Shaping a minibinder against an antibiotic biosynthesis monooxygenase

A surface rich in alanine and threonine is hard to grip, because its short side chains offer little to wrap around. That was the problem at this site on an antibiotic biosynthesis monooxygenase from Microbacteriaceae, where such a helical surface lay beside strands bearing a mixture of hydrophobic, polar and charged groups.

The target sequence was: MIVITGGVAVSPDEVAAISAAAADFAAECRKEAGNIDYRLSWDISEPNRIVLNEAWDDVPSYDLHTTQPHVAAWTTLIAAASLEAPAFTKYTATPYTP

The starting minibinder, 83 residues long, was: MSKEARKKKKELVIKYNKIADEVKKELGLDNLNVVFQVYKNENGFEAKFFPFSSSGPESDYPENRITFKNEEEFKEKLKEFLK

Predicted starting complex, target first:
């Protein structure tokens, strides 16, 4: 399982436009083959920081996701609004079950 | 960053990513997801690769930037970049 977590601060002026697009984009990602989950959130302590959490079955599923036209469109929207370089960490992970 | 500066950055990113899409189409690279940040500087403009939840960590990017003064120079250098 591949897990990605990260985020980026965006212009406060863009929060409404990003929120309007984010739900549809995340829903499209969750329809992709091998997607376990795809969530976009605003940080409560920093309300102009968009936080991303994604999980994918395997590397091939994640690699295919990176080529999708809807990913490029969303990435352009975020690039236009960002105040900084984004930060992501990628993990190979197994769900914790005691 | 002021409201005016953020608006100009947004316009530059939209403009030059649209131009990049046209260049990709011309080169038959329509399915290549490469998105740029675009900044104005004292000598013109700089385009930097912008990774978001997609391919490659940011650390794979720092050598890939395009400096340019106008659209024609951006297109020329982008064709070299995509080789």
């Amino acid at each position: 399982m591949i897990v990605i977590t990260g985020g980026v601060a965006v212009s406060p002026d863009e929060v409404a436009a990003i929120s309007a697009a984010a739900a549809d984009f995340a829903a499209e990602c969750r329809k992709e083959a091998g997607n376990i989950d795809y969530r976009l959130s605003w940080d409560i302590s920093e309300p102009n920081r968009i936080v991303l959490n994604e999980a994918w079955d395997d590397v091939p599923s994640y690699d295919l996701h990176t080529t999708q036209p809807h990913v490029a469109a969303w990435t352009t929207l975020i690039a236009a609004a960002s105040l900084e370089a984004p930060a992501f960490t990628k993990y190979t992970a197994t769900p914790y079950t005691p | 960053m002021s409201k005016e500066a953020r608006k100009k950055k947004k316009e530059l990113v939209i403009k030059y990513n649209k131009i990049a899409d046209e260049v990709k189409k011309e080169l038959g690279l329509d399915n290549l997801n490469v998105v740029f940040q675009v900044y104005k500087n004292e000598n013109g403009f700089e385009a930097k690769f912008f990774p978001f939840s997609s391919s490659g960590p940011e650390s794979d990017y720092p050598e890939n930037r395009i400096t340019f003064k106008n659209e024609e120079e951006f297109k020329e250098k982008l064709k070299e970049f995509l080789k």

All structures and binding effects described here were predicted by a model, and none was measured in the laboratory.

At the start, the binder's first helix formed salt bridges from R6 and K10 to target D13 and E14, and rested V13 against target A79 and A80. A binder loop carrying F50, F52 and S53 reached toward target I78, F88 and Y38. Each variant was made from the best design up to that point, called the parent.

F52->L left predicted affinity about the same. The phenylalanine had lain against target V8, W74, I78 and F88, whereas leucine met T66, V71 and T75, and binder S54 lost its packing with target T66. One set of contacts seemed to have been traded for another of similar worth. The starting design remained the parent.

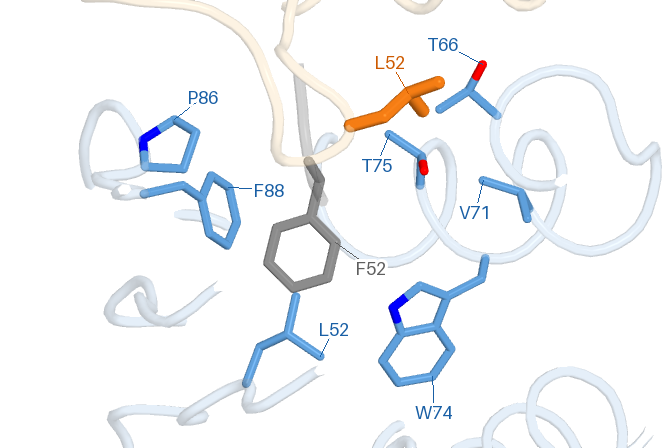
F52->L, with the old side chain in gray, the new one in orange and target residues in blue, including T66, V71, W74, T75 and F88. Here and below, any dashes link polar atoms that lie close in one sampled model; a bond that most other predictions lack is treated as absent in the text.

With F52->M, computed binding went up. Methionine also gave up the ring's partners, settling against target V71 and T75. Binder S55 gained a hydrogen bond to target K90, while binder S54 lost contact with target Y62 and T66. Since leucine had reached much the same patch without benefit, the flexible, unbranched chain may have let the loop sit more comfortably. This variant became the parent.

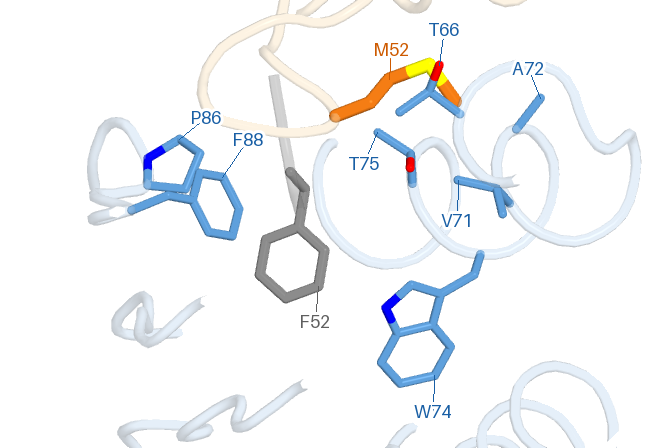
F52->M among target residues including V71, W74, T75 and F88.

F36->Y was predicted to destabilize the complex. This strand residue had only grazed target A79, and as tyrosine it lay against target A85 and P86. The binder shifted and made new contacts with target A72, T75 and F88, but its N33 lost hydrogen bonds to the backbone of target T66 and T67. The added packing apparently did not repay the rearrangement, and the mutation was dropped.

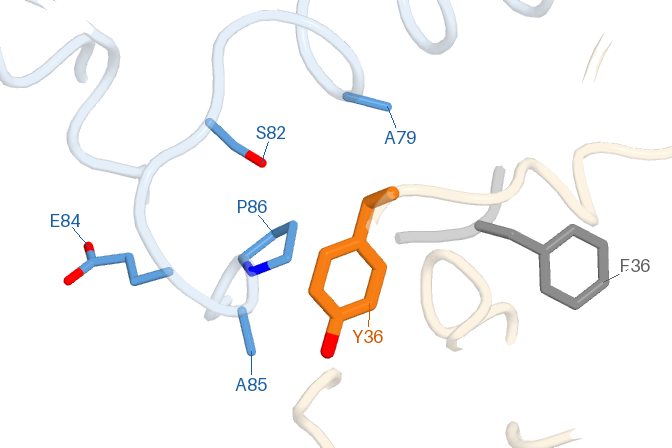
F36->Y near target A79, A85 and P86, with the old binder laid onto the new pose.

For K3->Y + N33->S + F36->M, predicted affinity decreased sharply. In the binder's helix, Y3 made fuller contact with target D13 than lysine had, and M36 on the strand stayed as marginal as phenylalanine. The largest change was at loop residue N33, whose hydrogen bonds to the backbone of target T66, T67 and Q68 gave way to a faint touch of serine on T66. The bond from binder S55 to target K90 also vanished. Serine's shorter reach was a plausible cause, though it was not tested alone. The parent was kept.

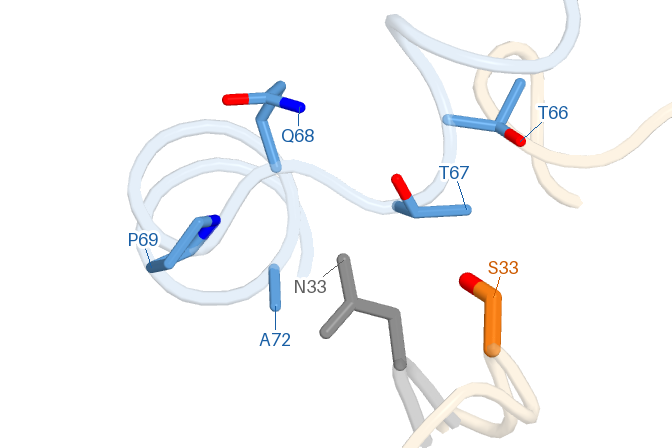
N33->S beside target T66, T67, Q68, P69 and A72.

I14->Y + N31->H + S53->E was expected to give a stronger binder. On the helix, I14 had lacked a steady partner, but tyrosine reached target T76 and A80. Loop residue H31 firmed up a slight contact with target T67. Serine at binder position 53 had hydrogen-bonded only to target Y62 in the parent. Glutamate lay against target I4, L52 and F88, hydrogen-bonded to Y38, and made backbone hydrogen bonds with Y62 and K90. Binder M52 gained target I78 and P86, and binder N33 exchanged its bonds to target T66 and T67 for one to T75.

Glutamate offers nonpolar methylene groups as well as a hydrogen-bonding tip, which may have offset its closeness to the like charge of target E54. Credit could not be divided among the three mutations, and all were carried forward.

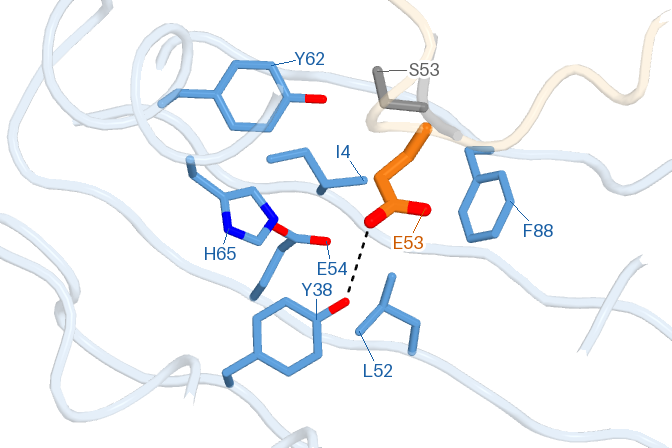
S53->E with target I4, Y38, L52, E54, Y62, H65 and F88.

Computed binding went down steeply with K9->R + Y14->R + F50->Y. In the parent, K9 hydrogen-bonded to the backbone of target A79 and S82, Y14 covered target T76 and A80, and F50 sat among target I78, A79, S82 and P86. The variant could not be placed reliably on the target, so its contacts were unknown. Adding a charge and a hydroxyl at largely nonpolar contacts may have been costly. None of the mutations was retained.

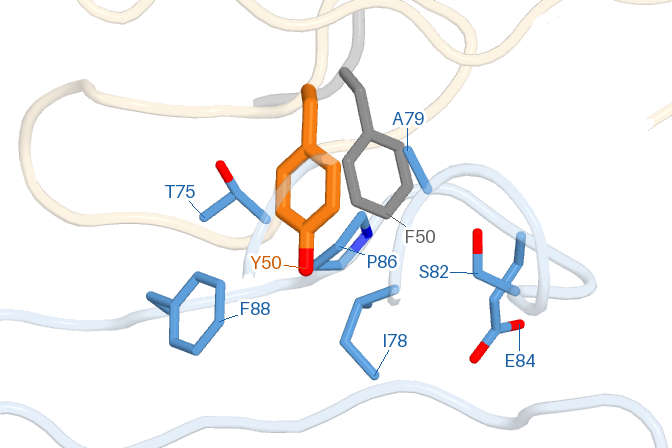
F50->Y with target residues including I78, A79, S82 and P86.

P51->I + E53->R was predicted to destabilize the complex greatly. Isoleucine lost the proline's contact with target P86, and arginine merely brushed target K90 in place of the glutamate's whole network. The binder moved, its V35 leaving target T76 and its F50 leaving target I78. Arginine may have fitted the glutamate's space poorly, and removing proline may have loosened the loop. The parent stood.

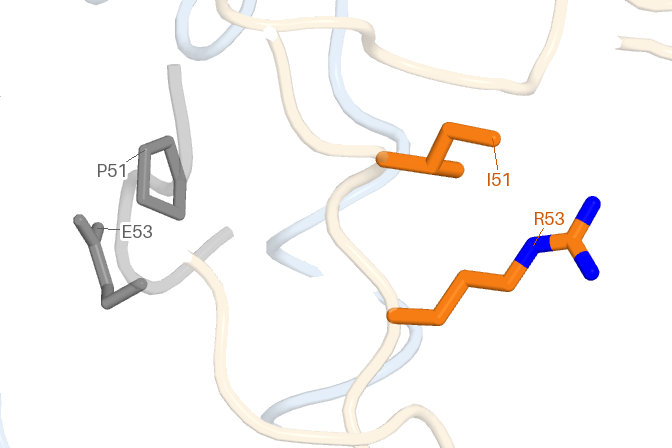
P51->I + E53->R, with the old binder laid onto the new pose and no target residue near enough to be drawn.

Predicted affinity decreased with H31->M. Histidine had rested on target T67, which methionine hardly reached. Binder N33 swapped its hydrogen bond to target T75 for bonds to the backbone of T66 and Q68, and binder M52 lost target I78 and P86. This partly undid changes that had arrived with H31, suggesting that histidine helped to seat both loops. H31 was kept.

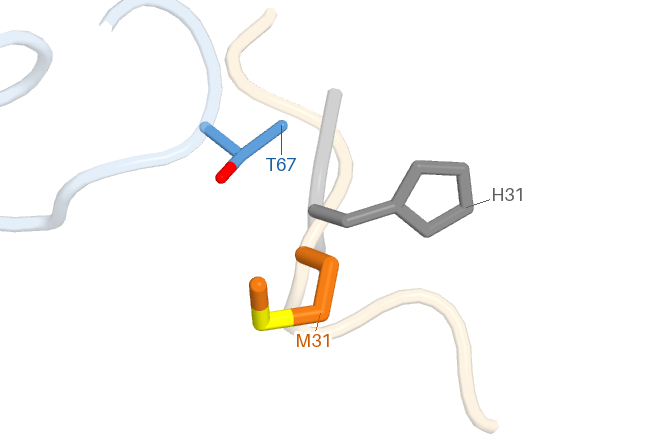
H31->M next to target T67.

R6->S + V13->D + F50->W was expected to be a far weaker binder. It removed the arginine that paired with target D13, put a carboxylate where valine had met target A79 and A80, and enlarged the ring that fitted between target I78 and P86. No trustworthy arrangement of the complex emerged. Lost charge pairing, a buried charge and crowding were all possible causes, and the variant was set aside.

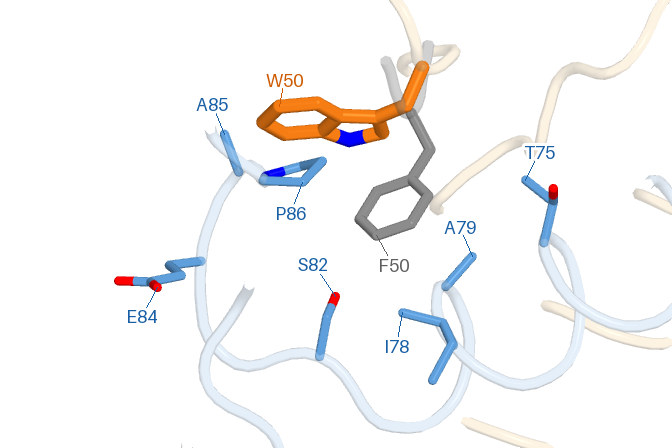
F50->W near target I78, A79, S82 and P86, with the variant laid onto the parent's pose.

On its own, V13->G sent computed binding far down. Glycine kept none of the valine's steady contact with target A79 and A80, and binder M52 lost target P86, although binder K9 gained a hydrogen bond to the backbone of target A80. Small alanines probably needed a side chain reaching across to them, and glycine also tends to weaken helices. The parent was unchanged.

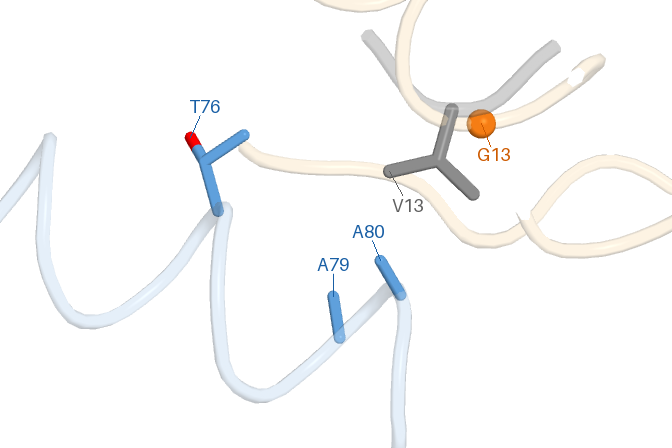
V13->G opposite target T76, A79 and A80.

A large decrease in predicted affinity followed N33->H + V35->W + F50->L. The parent's N33 had hydrogen-bonded to target T75, its V35 had lain on target T75 and T76, and its F50 had spanned the patch from target I78 to P86. The variant's placement was too uncertain to read. Bulkier residues against the threonines might have held the binder away while leucine underfilled the ring's space. These mutations were discarded.

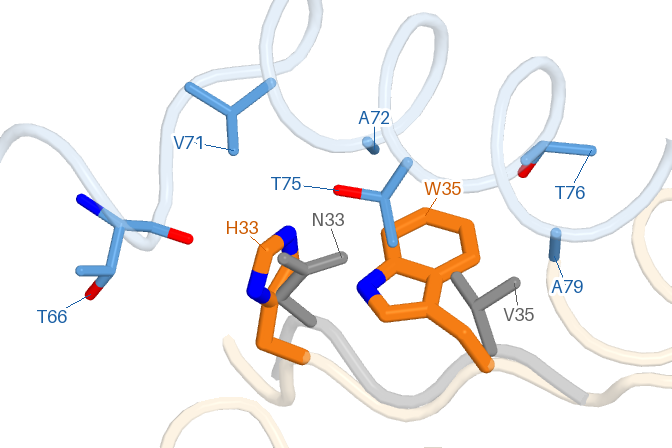
N33->H + V35->W facing target residues including A72, T75 and T76.

P57->Y made little difference to computed binding. Neither residue at this loop position touched the target steadily. Elsewhere, binder E53 gained contacts with target Y38 and H65 while losing those with L52 and Y62, and binder F50 took over target T75 from M52. These exchanges seemed to cancel, so the parent kept its proline.

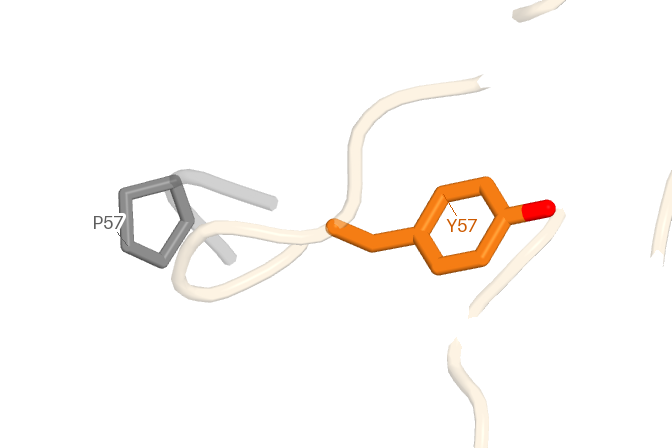
P57->Y, with the old binder laid onto the new pose and no target residue close enough to appear.

H31->N + M52->F + E53->D was expected to weaken binding. Asparagine only skimmed target T67. Phenylalanine lay against target T66, V71 and T75, without the methionine's reach to I78, P86 and F88. Aspartate made just a hydrogen bond to target Y62. Because it has glutamate's charge but is one methylene shorter, the lost contacts suggested that length mattered at position 53, though the other mutations could have shared the blame. The variant was not adopted.

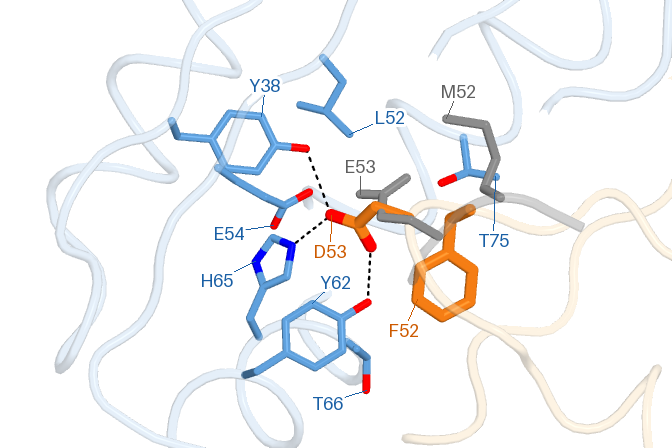
M52->F + E53->D with target residues including Y38, L52, Y62, T66 and T75.

Predicted affinity fell heavily with F50->V. Valine touched target T75 and P86 but lost the ring's contacts with I78, A79 and S82. Binder M52 also left target I78, and binder N33 lost its bond to target T75. New hydrogen bonds from the binder to target E84 and H65 evidently did not compensate. This single mutation pointed to a need for broad hydrophobic coverage here, and F50 stayed.

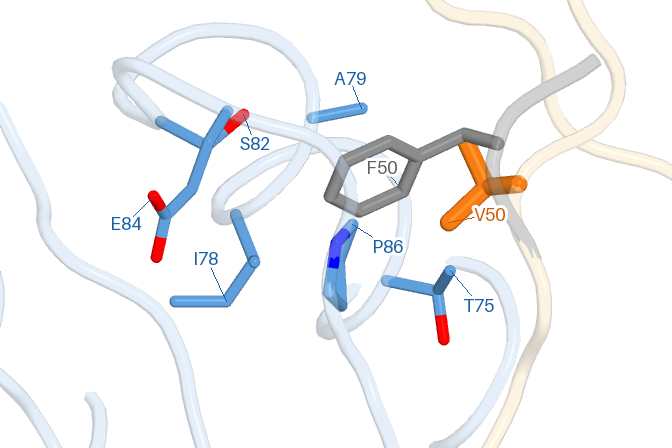
F50->V amid target T75, I78, A79, S82, E84 and P86.

K9->I + Y14->E was predicted to destabilize the complex severely, and no dependable binding geometry was found. Isoleucine could not supply the lysine's side-chain hydrogen bonds to the backbone of target A79 and S82. Glutamate was probably a poor substitute for a ring lying over target T76 and A80. Neither mutation went forward.

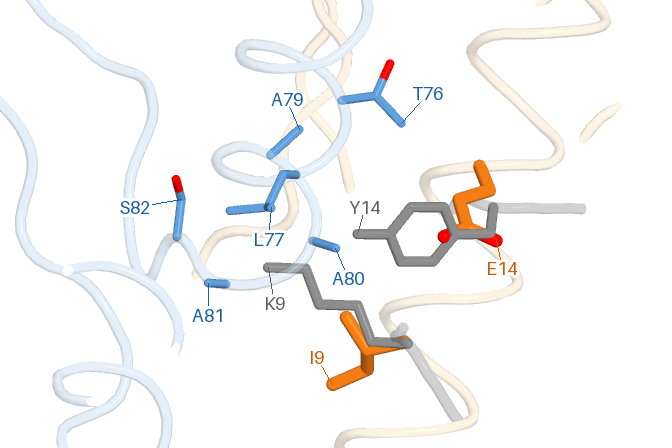
K9->I + Y14->E alongside target residues including T76, A79, A80 and S82.

With Y14->V, computed binding went down. Like the original isoleucine, valine found no steady partner, so the contacts with target T76 and A80 disappeared. Binder K9 also lost its bond to the backbone of target A79. Short, branched side chains seemed unable to span this gap, which supported a contribution from tyrosine itself. Y14 was retained.

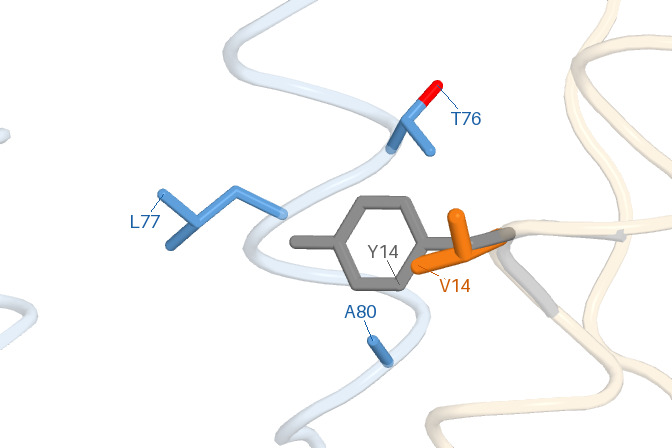
Y14->V across from target T76, L77 and A80.

Predicted affinity increased with V13->T + Q37->A. Threonine, close to valine in shape, preserved the contacts with target A79 and A80. On the binder's strand, glutamine had leaned on target A79 and hydrogen-bonded to S82, whereas alanine scarcely met either. Binder K9 now bonded to the side chain of target S82, binder R6 to target S11, and binder N33 moved from target T75 to A72, while binder M52 lost target T75 and P86. Trimming the glutamine may have let the helix settle better, but the contacts gave no clear explanation. Both mutations entered the parent.

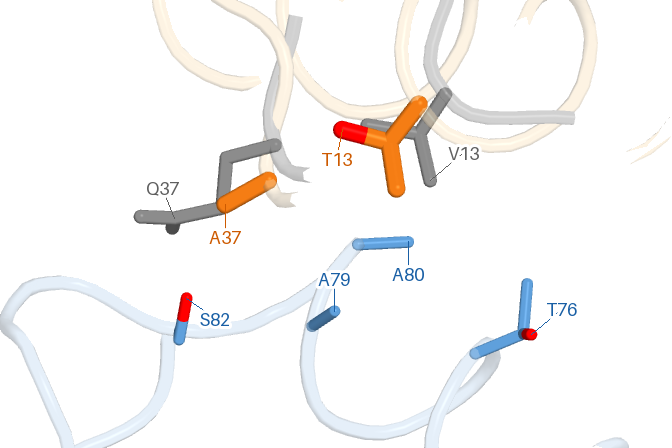
V13->T + Q37->A with target T76, A79, A80 and S82.

S55->G + G56->P was expected to bind about as well as the parent. Serine had only grazed target T66, and neither new loop residue made steady contact. Binder M52 regained target T75, while binder R6 lost its bond to target S11 and binder E53 its packing with target Y38. This stretch appeared to contribute little directly, and the mutations were not kept.

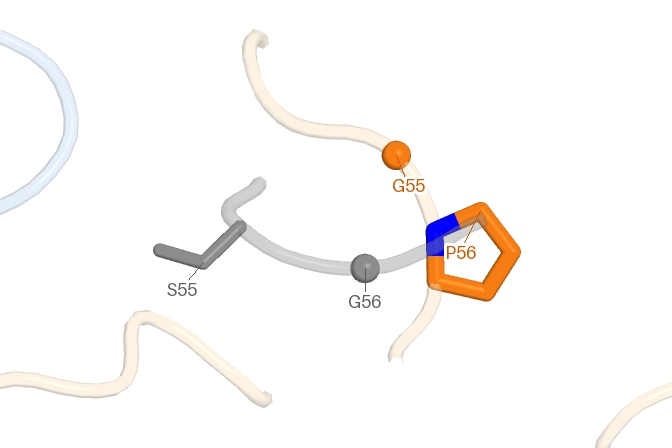
S55->G + G56->P, with the old binder laid onto the new pose and no target residue within drawing range.

The best design overall carried V13->T + I14->Y + N31->H + Q37->A + F52->M + S53->E. It was expected to be a far stronger binder than the starting design, and its interface was modelled with confidence.

Its sequence was: MSKEARKKKKELTYKYNKIADEVKKELGLDHLNVVFAVYKNENGFEAKFFPMESSGPESDYPENRITFKNEEEFKEKLKEFLK

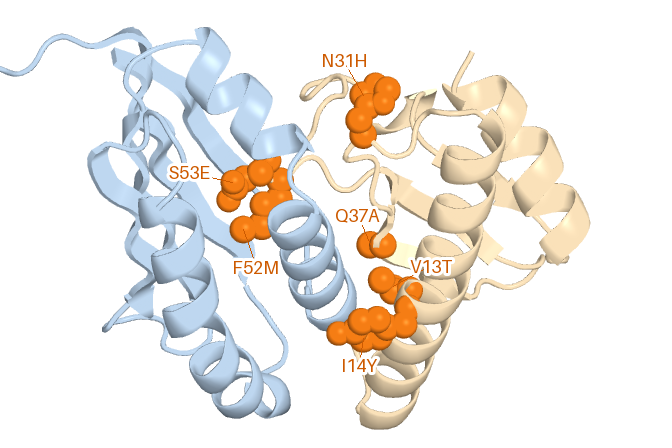
The whole final complex, with the target in pale blue, the binder in pale orange and side chains that differ from the start as orange spheres.

The predictions favored a binder that covered the target's alanine and threonine surface with side chains of suitable reach. On the binder's first helix, that meant a compact, branched threonine or valine at position 13 against target A79 and A80, and tyrosine at 14 over target T76 and A80. Polar contacts flanked them, with binder R6 and K10 pairing with target D13 and E14, and binder K9 bonding to the backbone of target A79 and S82. Binder N33 and V35 lay along target A72, T75 and T76, and histidine was preferred to methionine at binder position 31.

In the binder's main contact loop, the predictions favored phenylalanine at 50 over target I78, A79 and P86, and flexible methionine at 52 against target I78 and F88. The best design also had glutamate at 53, long enough to hydrogen-bond to target Y38 and H65, and E58 paired with target K90. The changes tried at binder positions 55 to 57 mattered little. The clearest things to avoid were removing the side chain at 13, shrinking the rings at 14 or 50 to valine, and placing tyrosine at 36. With less certainty, because they came in combinations, the predictions also disfavored charges at 13 or 14, replacements for K9 or N33, a bulky residue at 35, and aspartate or arginine at 53.